Student: The target is a Spo0E family aspartyl-phosphate phosphatase from Neobacillus niacini: MDHTSSLLVSMAIQIKMKRNELLGLFEKNGLKDSKVLKCSQELDLLIYQVQLIQREINLLASQSYGEWGMSSGSVEHGKESIC

The starting design is an antibody Fv, numbered sequentially along each chain: VH: QVQLQESGPGLVKPSETLSLTCTVSGGSISGGFISWGWIRQPPGKGLEWIGSIFYDGSTFYNPSLKSRVTISVDTSKNQFSLKMNSMTAADTAVYYCARQVYRIIASGGVPLVTYFDYWGQGTLVTVSS VL: QSALTQPPSVSGAPGQRVAISCTGSSANIGSDDGVHWYQQLPRTAPKLLIYGNSNRPSGVPDRFSGSQSGTSASLVITGLQPEDEADYFCQSLDVSLYAEVFGTGTKVTVL

Backbone model:
């Protein structure tokens, strides 16, 4: 069973979580606090991982002769999608 | 065109379990970047999201309802279902099934645009004491 | 109860402009994941009207427009028609709750 879409949605939610956590830590502790820096690094990693998965999805879609379901949803860089 | 139709009993006794099924037609329940959701609306009031399920079985639930809600999917029947335990009069509402769309923008803060593009007609569920 | 705040009602004459506000927080509208709008005609299911702040699905007239700024969003109806008399709901993802949240709803009355 293909888990790619649910995985990417879960990762996007985790990114939102981490951003909210980061803002809270920054307001309490300031920019140079080690917890703020660690949280920022974790957020950057999550964003990078989503971008890597998006590239793999886009590559597979360009090589595949089938459709990615009937959905109008997508992952795209910089803009809301195709469909 | 995708169409959704709710089915199930319109009357539930207090403390019992609500069981509803949504049948999807005009398209497959199996698809990327969509999920299948349940939303309810008490008479004369607003909308409350209950939860959503991907065709792979992954679920997301409203935290306020999570302890008594189970959503399931049967891809072979092109259906998904809602079970809600311990029903009370406060759960009297029109229950809708809907298709949830996801658009992930993989730049900046990674916006997750998600909304419900097709809705069933809704079914009134009354909890009688 | 995590609802986005909307005025209970707004009204206008045919041909006029009405605006519906939707107010939330940094955890929902302010997370910049998009605000979506639904039209609910009497005794019918909601219908998607606007998604991602300002995008209209096919078949939705351009007299409906949306915008978002900070923790608030707005739906504007220009050239108001009698068939626009309905309830309107905004919706946003709330990242602190991991929940879809809807607005309290606004009844639009066409005079």
């Amino acid at each position: 069973m293909d888990h790619t879409s649910s995985l990417l949605v879960s990762m996007a939610i985790q990114i939102k979580m981490k951003r909210n956590e980061l803002l809270g830590l920054f307001e309490k502790n300031g920019l140079k606090d080690s917890k703020v820096l660690k949280c920022s690094q974790e957020l950057d990693l999550l964003i990078y991982q989503v971008q890597l998965i998006q590239r793999e999805i886009n590559l597979l879609a360009s090589q595949s002769y089938g459709e990615w379901g009937m959905s109008s949803g997508s992952v795209e860089h910089g803009k809301e999608s195709i469909c | 065109q995708v169409q959704l139709q709710e089915s199930g009993p319109g009357l539930v006794k207090p403390s019992e379990t609500l069981s509803l099924t949504c049948t999807v037609s005009g398209g497959s329940i199996s698809g990327g970047f969509i999920s299948w959701g349940w939303i309810r609306q008490p008479p004369g009031k607003g909308l409350e999201w209950i939860g959503s399920i991907f065709y792979d079985g992954s679920t997301f639930y409203n935290p306020s309802l999570k302890s008594r809600v189970t959503i399931s999917v049967d891809t072979s029947k092109n259906q998904f279902s809602l079970k809600m335990n311990s029903m009370t009069a406060a759960d009297t509402a029109v229950y809708y099934c809907a298709r949830q769309v996801y658009r992930i923008i993989a730049s900046g803060g990674v916006p997750l645009v998600t909304y419900f593009d097709y809705w069933g007609q809704g079914t009134l569920v009354t909890v009688s004491s | 109860q995590s609802a986005l705040t909307q005025p209970p009602s707004v009204s206008g004459a045919p041909g006029q402009r009405v605006a519906i506000s939707c107010t939330g927080s940094s955890a929902n509208i302010g997370s910049d994941d998009g605000v979506h709008w639904y039209q609910q005609l009497p005794r019918t299911a909601p219908k998607l009207l606007i998604y991602g702040n300002s995008n209209r699905p096919s078949g939705v007239p351009d007299r409906f427009s949306g915008s978002q700024s900070g923790t608030s969003a707005s739906l504007v109806i220009t050239g108001l028609q009698p068939e626009d008399e309905a309830d309107y709901f905004c919706q946003s993802l709330d990242v602190s709750l991991y929940a879809e949240v809807f607005g309290t709803g606004t009844k639009v009355t066409v005079l």

How does it sit?

Tutor: Mostly along the target's first helix. VH F33 and D56 hold the N-terminal end, while VH F54, F60, Y102, I104 and L112 cover a hydrophobic stretch formed by target L8, V9, A12 and I13. CDR-H3 also reaches target I47 and Q51, and VL D33 forms a salt bridge with target K16. Every structure and outcome here reflects a computer model's view of the interface, not a lab measurement.

Student: What verdict would you give VH P111→Y?

Tutor: Favourable; predicted binding goes up. This CDR-H3 residue only grazes target K16 before and after, but the pose shifts. VH V110 gains packing on target A12, VL V95 reaches target N20, and a backbone hydrogen bond to K16 passes from VH G109 to VL S31. Removing proline may let the loop settle differently. The edit is kept.

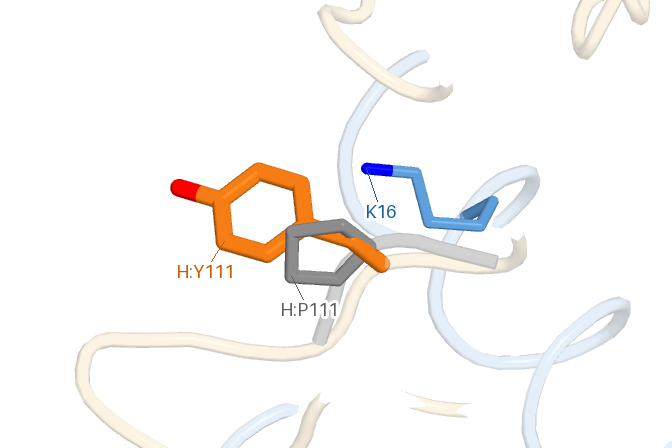
VH P111→Y beside target K16, with the old side chain gray, the new one orange and target residues blue. Throughout, dashed lines are the polar contacts of just the one model drawn; some don't hold up in repeat predictions, and the text doesn't count them.

Student: Is binding impaired by VH L112→M?

Tutor: Not at all; it's predicted to be enhanced. Leucine packed only on target A12. Methionine lies across V9, A12, I13 and K16, and its backbone hydrogen-bonds to K16. As the pose adjusts, VH V110 switches its backbone bond from target K16 to R19. A long, flexible side chain probably follows the helix surface better. This edit is kept too.

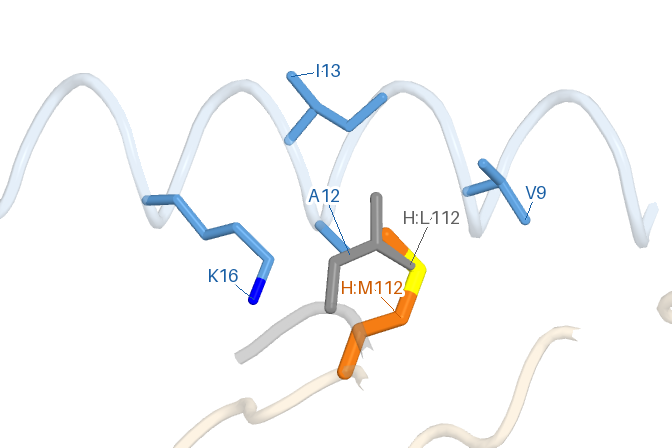
VH L112→M with target V9, A12, I13 and K16, the old binder laid onto the new pose.

Student: How does VH Y55→H fare against the best design so far?

Tutor: About equally, in the prediction. Either ring in this CDR-H2 position only brushes target M1 and D2, so little seems at stake. Tyrosine stays.

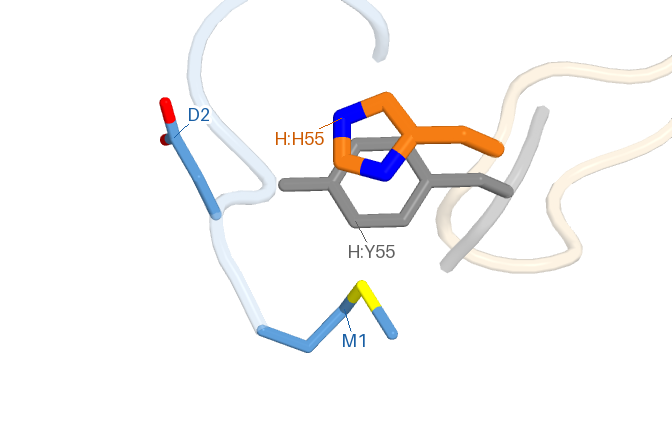
VH Y55→H near target M1 and D2.

Student: What would you anticipate from VH Y102→V?

Tutor: A large decline in predicted binding. The CDR-H3 tyrosine packs on target V9, which valine hardly reaches. The pose moves, and the backbone bonds from VH V110 and M112 to the target disappear. The ring may help seat the whole loop, so it stays.

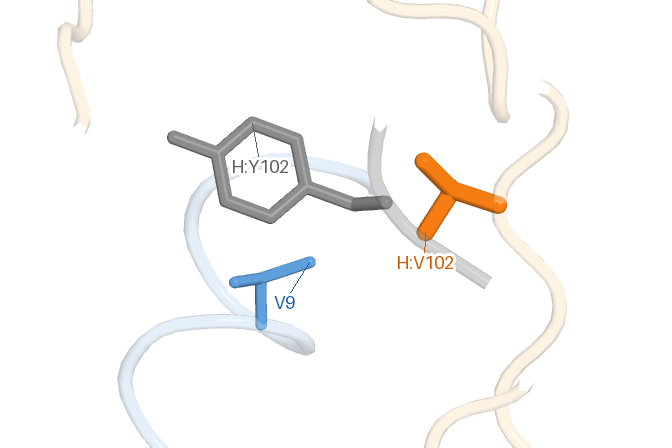
VH Y102→V beside target V9.

Student: And your verdict on VL S26→G?

Tutor: Neutral; predicted binding is flat. Serine and glycine both sit at the fringe in CDR-L1, scarcely meeting target N20. The edit isn't kept.

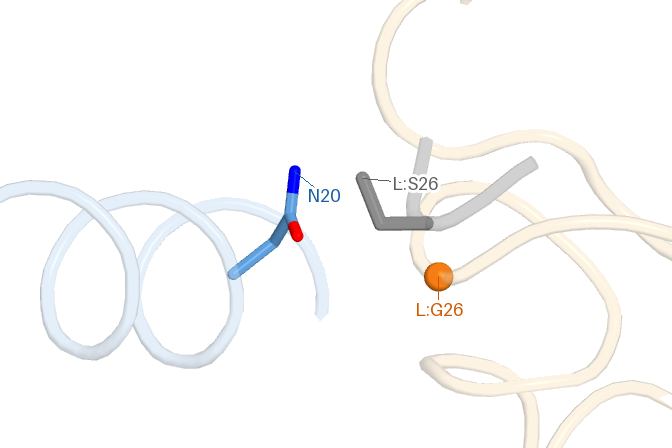
VL S26→G near target N20.

Student: Does VH M112→I impair binding?

Tutor: Yes, severely, by the prediction. Isoleucine still covers target A12, I13 and K16, but loses V9 and the backbone bond to K16. The salt bridge from VL D32 to K16 goes too. Branching near the backbone may fit poorly here, and methionine stays.

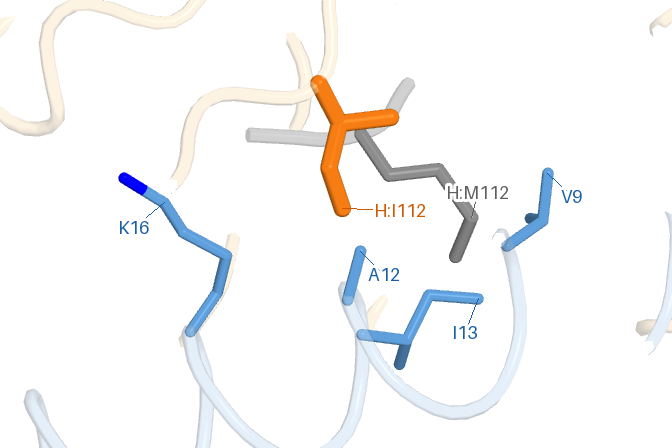
VH M112→I with target V9, A12, I13 and K16.

Student: How does VH D56→F compare with the best design so far?

Tutor: It's predicted to fare far worse. The CDR-H2 aspartate packs on target M1 and H3 and hydrogen-bonds to H3 and S6. Phenylalanine merely rests on S6, and VH F33 loses its backbone bond to target S5. This polar end of the helix seems to need a hydrogen-bond acceptor, so aspartate remains.

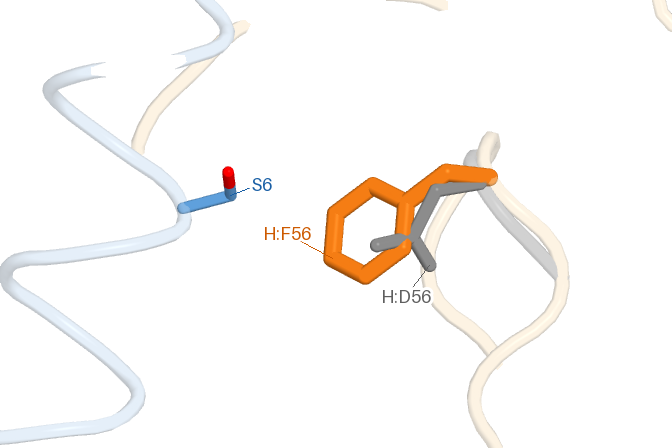
VH D56→F beside target S6, the old binder laid onto the new pose.

Student: What would you expect from VH G32→D, VH R103→N and VL Y98→N together?

Tutor: A predicted improvement. In CDR-H1, glycine hardly met target S5, whereas aspartate hydrogen-bonds to it, despite the nearby negative charge of target D2. VH position 103 gives up packing on target I82 and has no steady contact left. VL position 98 loses packing on target I13 and M17. The pose also shifts, and no single edit can be credited. All three are carried forward.

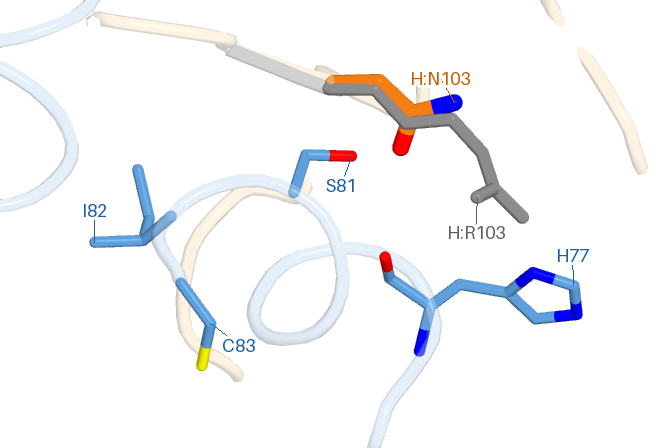
VH R103→N with target H77, S81, I82 and C83.

Student: What's the verdict on combining VH D32→K, F54→L and D56→G?

Tutor: Very unfavourable; predicted binding drops sharply. The model cannot place this binder reliably, so there are no new contacts to read. The old residues bonded to target H3, S5 and S6 and packed on V9. Disturbing them together plausibly loosens that end, but the blame can't be divided. None is kept.

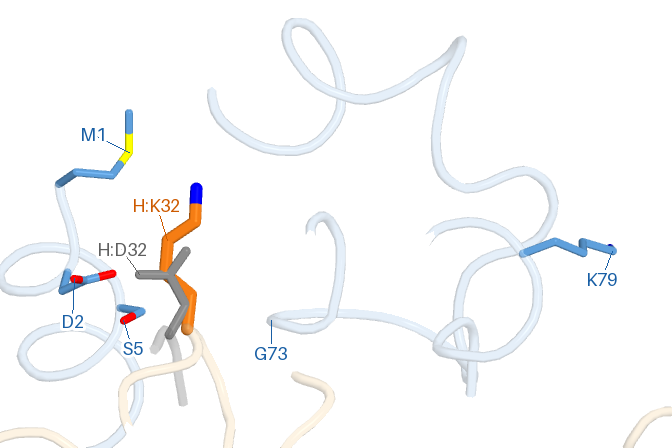
VH D32→K with target M1, D2, S5, G73 and K79.

Student: Is binding impaired by VH M112→S?

Tutor: Yes, it's predicted to weaken. Serine keeps the backbone bond to target K16 but loses all of methionine's packing, and VL D32 loses its salt bridge to K16. The backbone bond alone appears insufficient, so methionine stays.

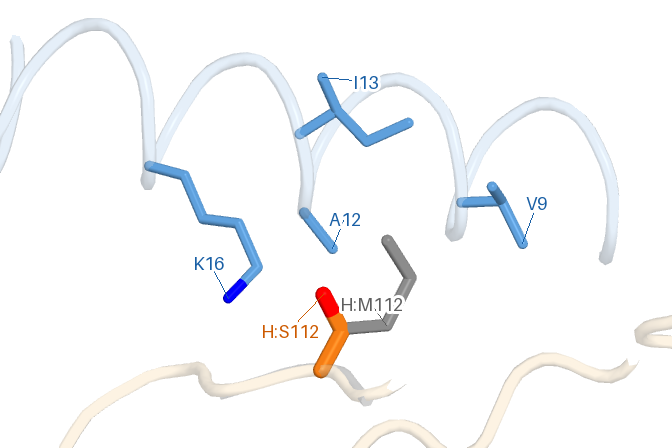
VH M112→S with target V9, A12, I13 and K16.

Student: How does VH G109→A fare?

Tutor: Worse than the best design so far, as modelled. The CDR-H3 glycine lies lightly against target I47 and Q51, while alanine grazes R19 instead, and the salt bridge from VL D33 to R19 is lost. Even a methyl group may crowd that arginine or restrict the loop. Glycine remains.

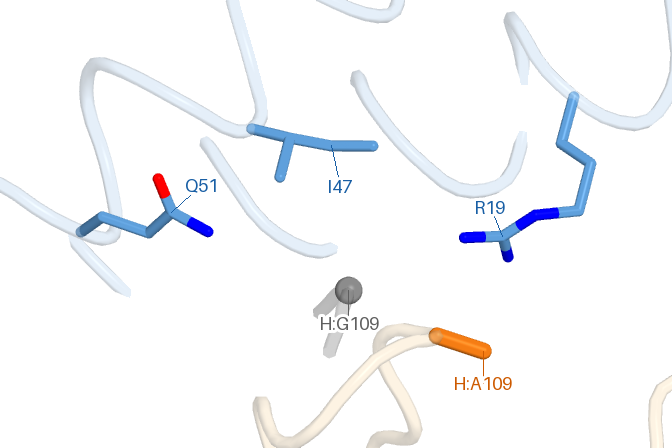
VH G109→A with target R19, I47 and Q51.

Student: What would you anticipate from VH M112→L?

Tutor: A predicted decline. Like isoleucine, leucine covers target A12, I13 and K16 but misses V9 and the backbone bond to K16. Being hydrophobic seems not to be enough: of the residues tried, only methionine provides both the packing and that bond, and it stays.

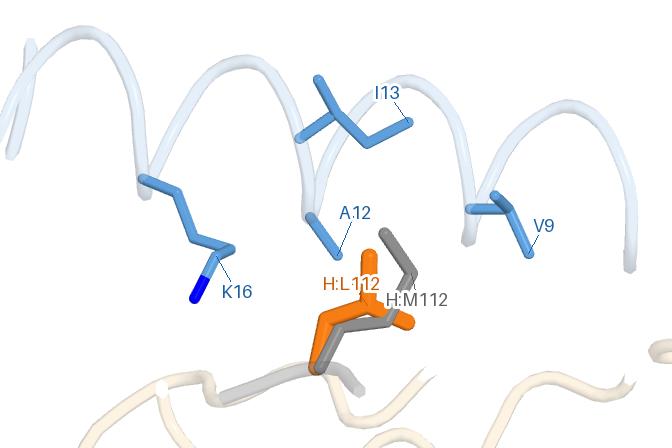
VH M112→L with target V9, A12, I13 and K16.

Student: What verdict would you give VH F33→L, D56→H and Y111→Q together?

Tutor: Strongly unfavourable for predicted binding, with no dependable pose. Beforehand, VH F33 packed on target S5 and L8, VH D56 bonded to target H3 and S6, and VH Y111 had come to rest on target R19. Losing the aspartate is a suspect, given the phenylalanine result, but this design doesn't isolate it. The edits are dropped.

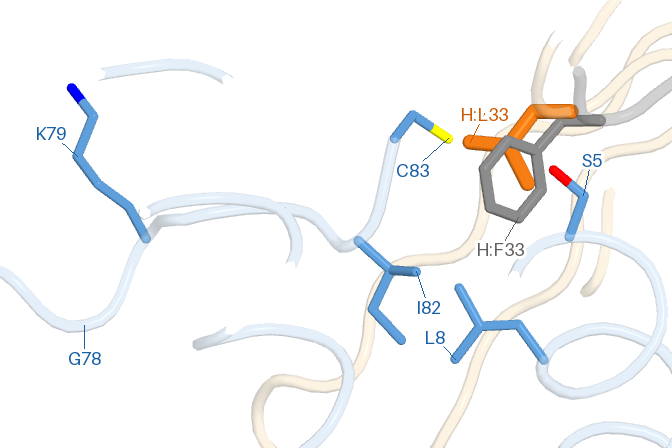
VH F33→L with target S5, L8, G78, K79, I82 and C83.

Student: Does VH I104→F impair binding?

Tutor: Yes, according to the prediction. The ring keeps isoleucine's packing on target L8 and V9 and adds A12. However, the pose shifts: VH V110 leaves A12, and VH A106 loses its backbone bond to target Q51. The extra bulk probably displaces its CDR-H3 neighbours, so isoleucine stays.

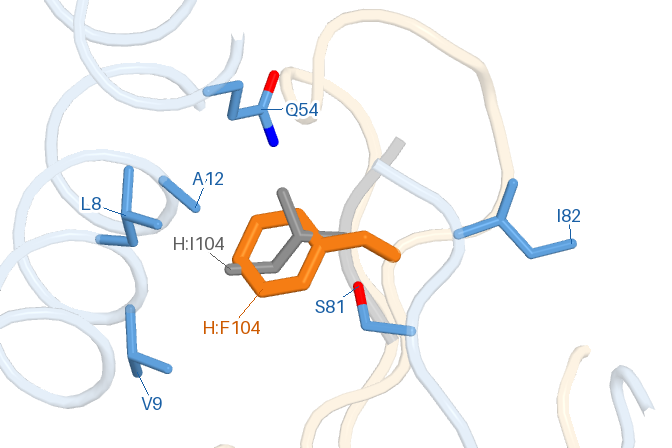
VH I104→F with target L8, V9, A12, Q54, S81 and I82.

Student: How does VH Y102→R compare with the best design so far?

Tutor: It's predicted to fare far worse. Tyrosine's packing on target V9 gives way to a complex too uncertain to interpret. With valine also doing poorly, I infer that this spot favours a large, uncharged ring. Tyrosine remains.

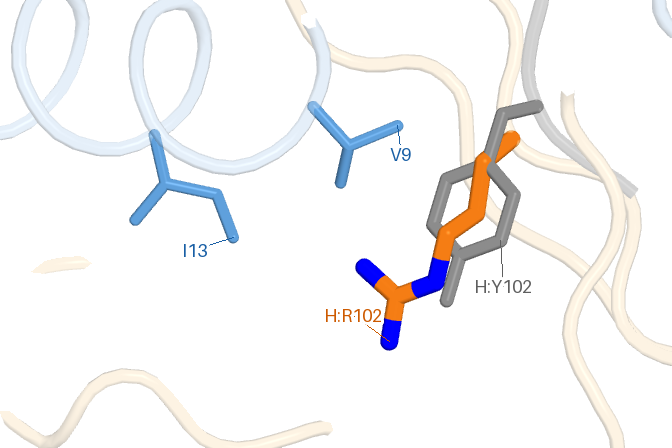
VH Y102→R with target V9 and I13, the variant laid onto the earlier design's pose.

Student: What would you expect from VH F33→L alone?

Tutor: Essentially no change in predicted binding. Leucine loses target L8 but keeps the packing and backbone bond at S5, while VH F54 gains packing on S5. The ring seems dispensable, suggesting that the earlier triple edit's decline involved VH position 56, position 111 or the combination. Phenylalanine stays.

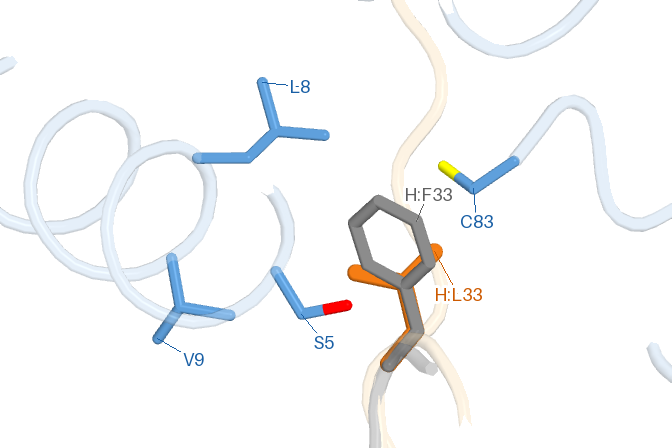
VH F33→L with target S5, L8, V9 and C83, the old binder laid onto the new pose.

Student: Which design is best overall?

Tutor: The one with VH G32→D, R103→N, P111→Y and L112→M, plus VL Y98→N. It's predicted to bind far better than the start, with a moderately confident interface: VH: QVQLQESGPGLVKPSETLSLTCTVSGGSISGDFISWGWIRQPPGKGLEWIGSIFYDGSTFYNPSLKSRVTISVDTSKNQFSLKMNSMTAADTAVYYCARQVYNIIASGGVYMVTYFDYWGQGTLVTVSS VL: QSALTQPPSVSGAPGQRVAISCTGSSANIGSDDGVHWYQQLPRTAPKLLIYGNSNRPSGVPDRFSGSQSGTSASLVITGLQPEDEADYFCQSLDVSLNAEVFGTGTKVTVL

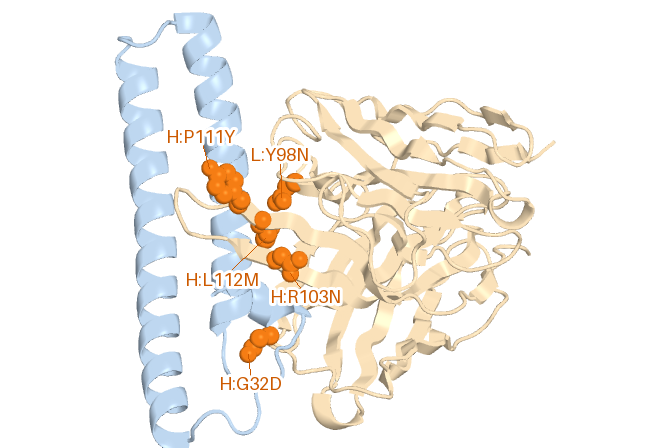
The final complex, with the target pale blue, the binder pale orange and side chains that differ from the start as orange spheres.

Student: So what does this target want from a binder?

Tutor: The predictions favour a close hydrophobic fit over target L8, V9, A12 and I13: flexible methionine at VH 112, tyrosine at VH 102 and isoleucine at VH 104. At the N-terminal end, they favour aspartate at VH 56, bonding to target H3 and S6. Farther along, VH V110 packs towards target I15, I47 and V50, and VL D32 and D33 supply negative charge for the patch at target K16 and R19, though these residues were never varied. Glycine is favoured at VH 109, and tyrosine over proline at VH 111.

VH 33, VH 55 and VL 26 tolerate the edits tried. The predictions argue against branched or small residues at VH 112, a small or charged one at VH 102, extra bulk at VH 104 or 109, and giving up the hydrogen bonds at VH 56.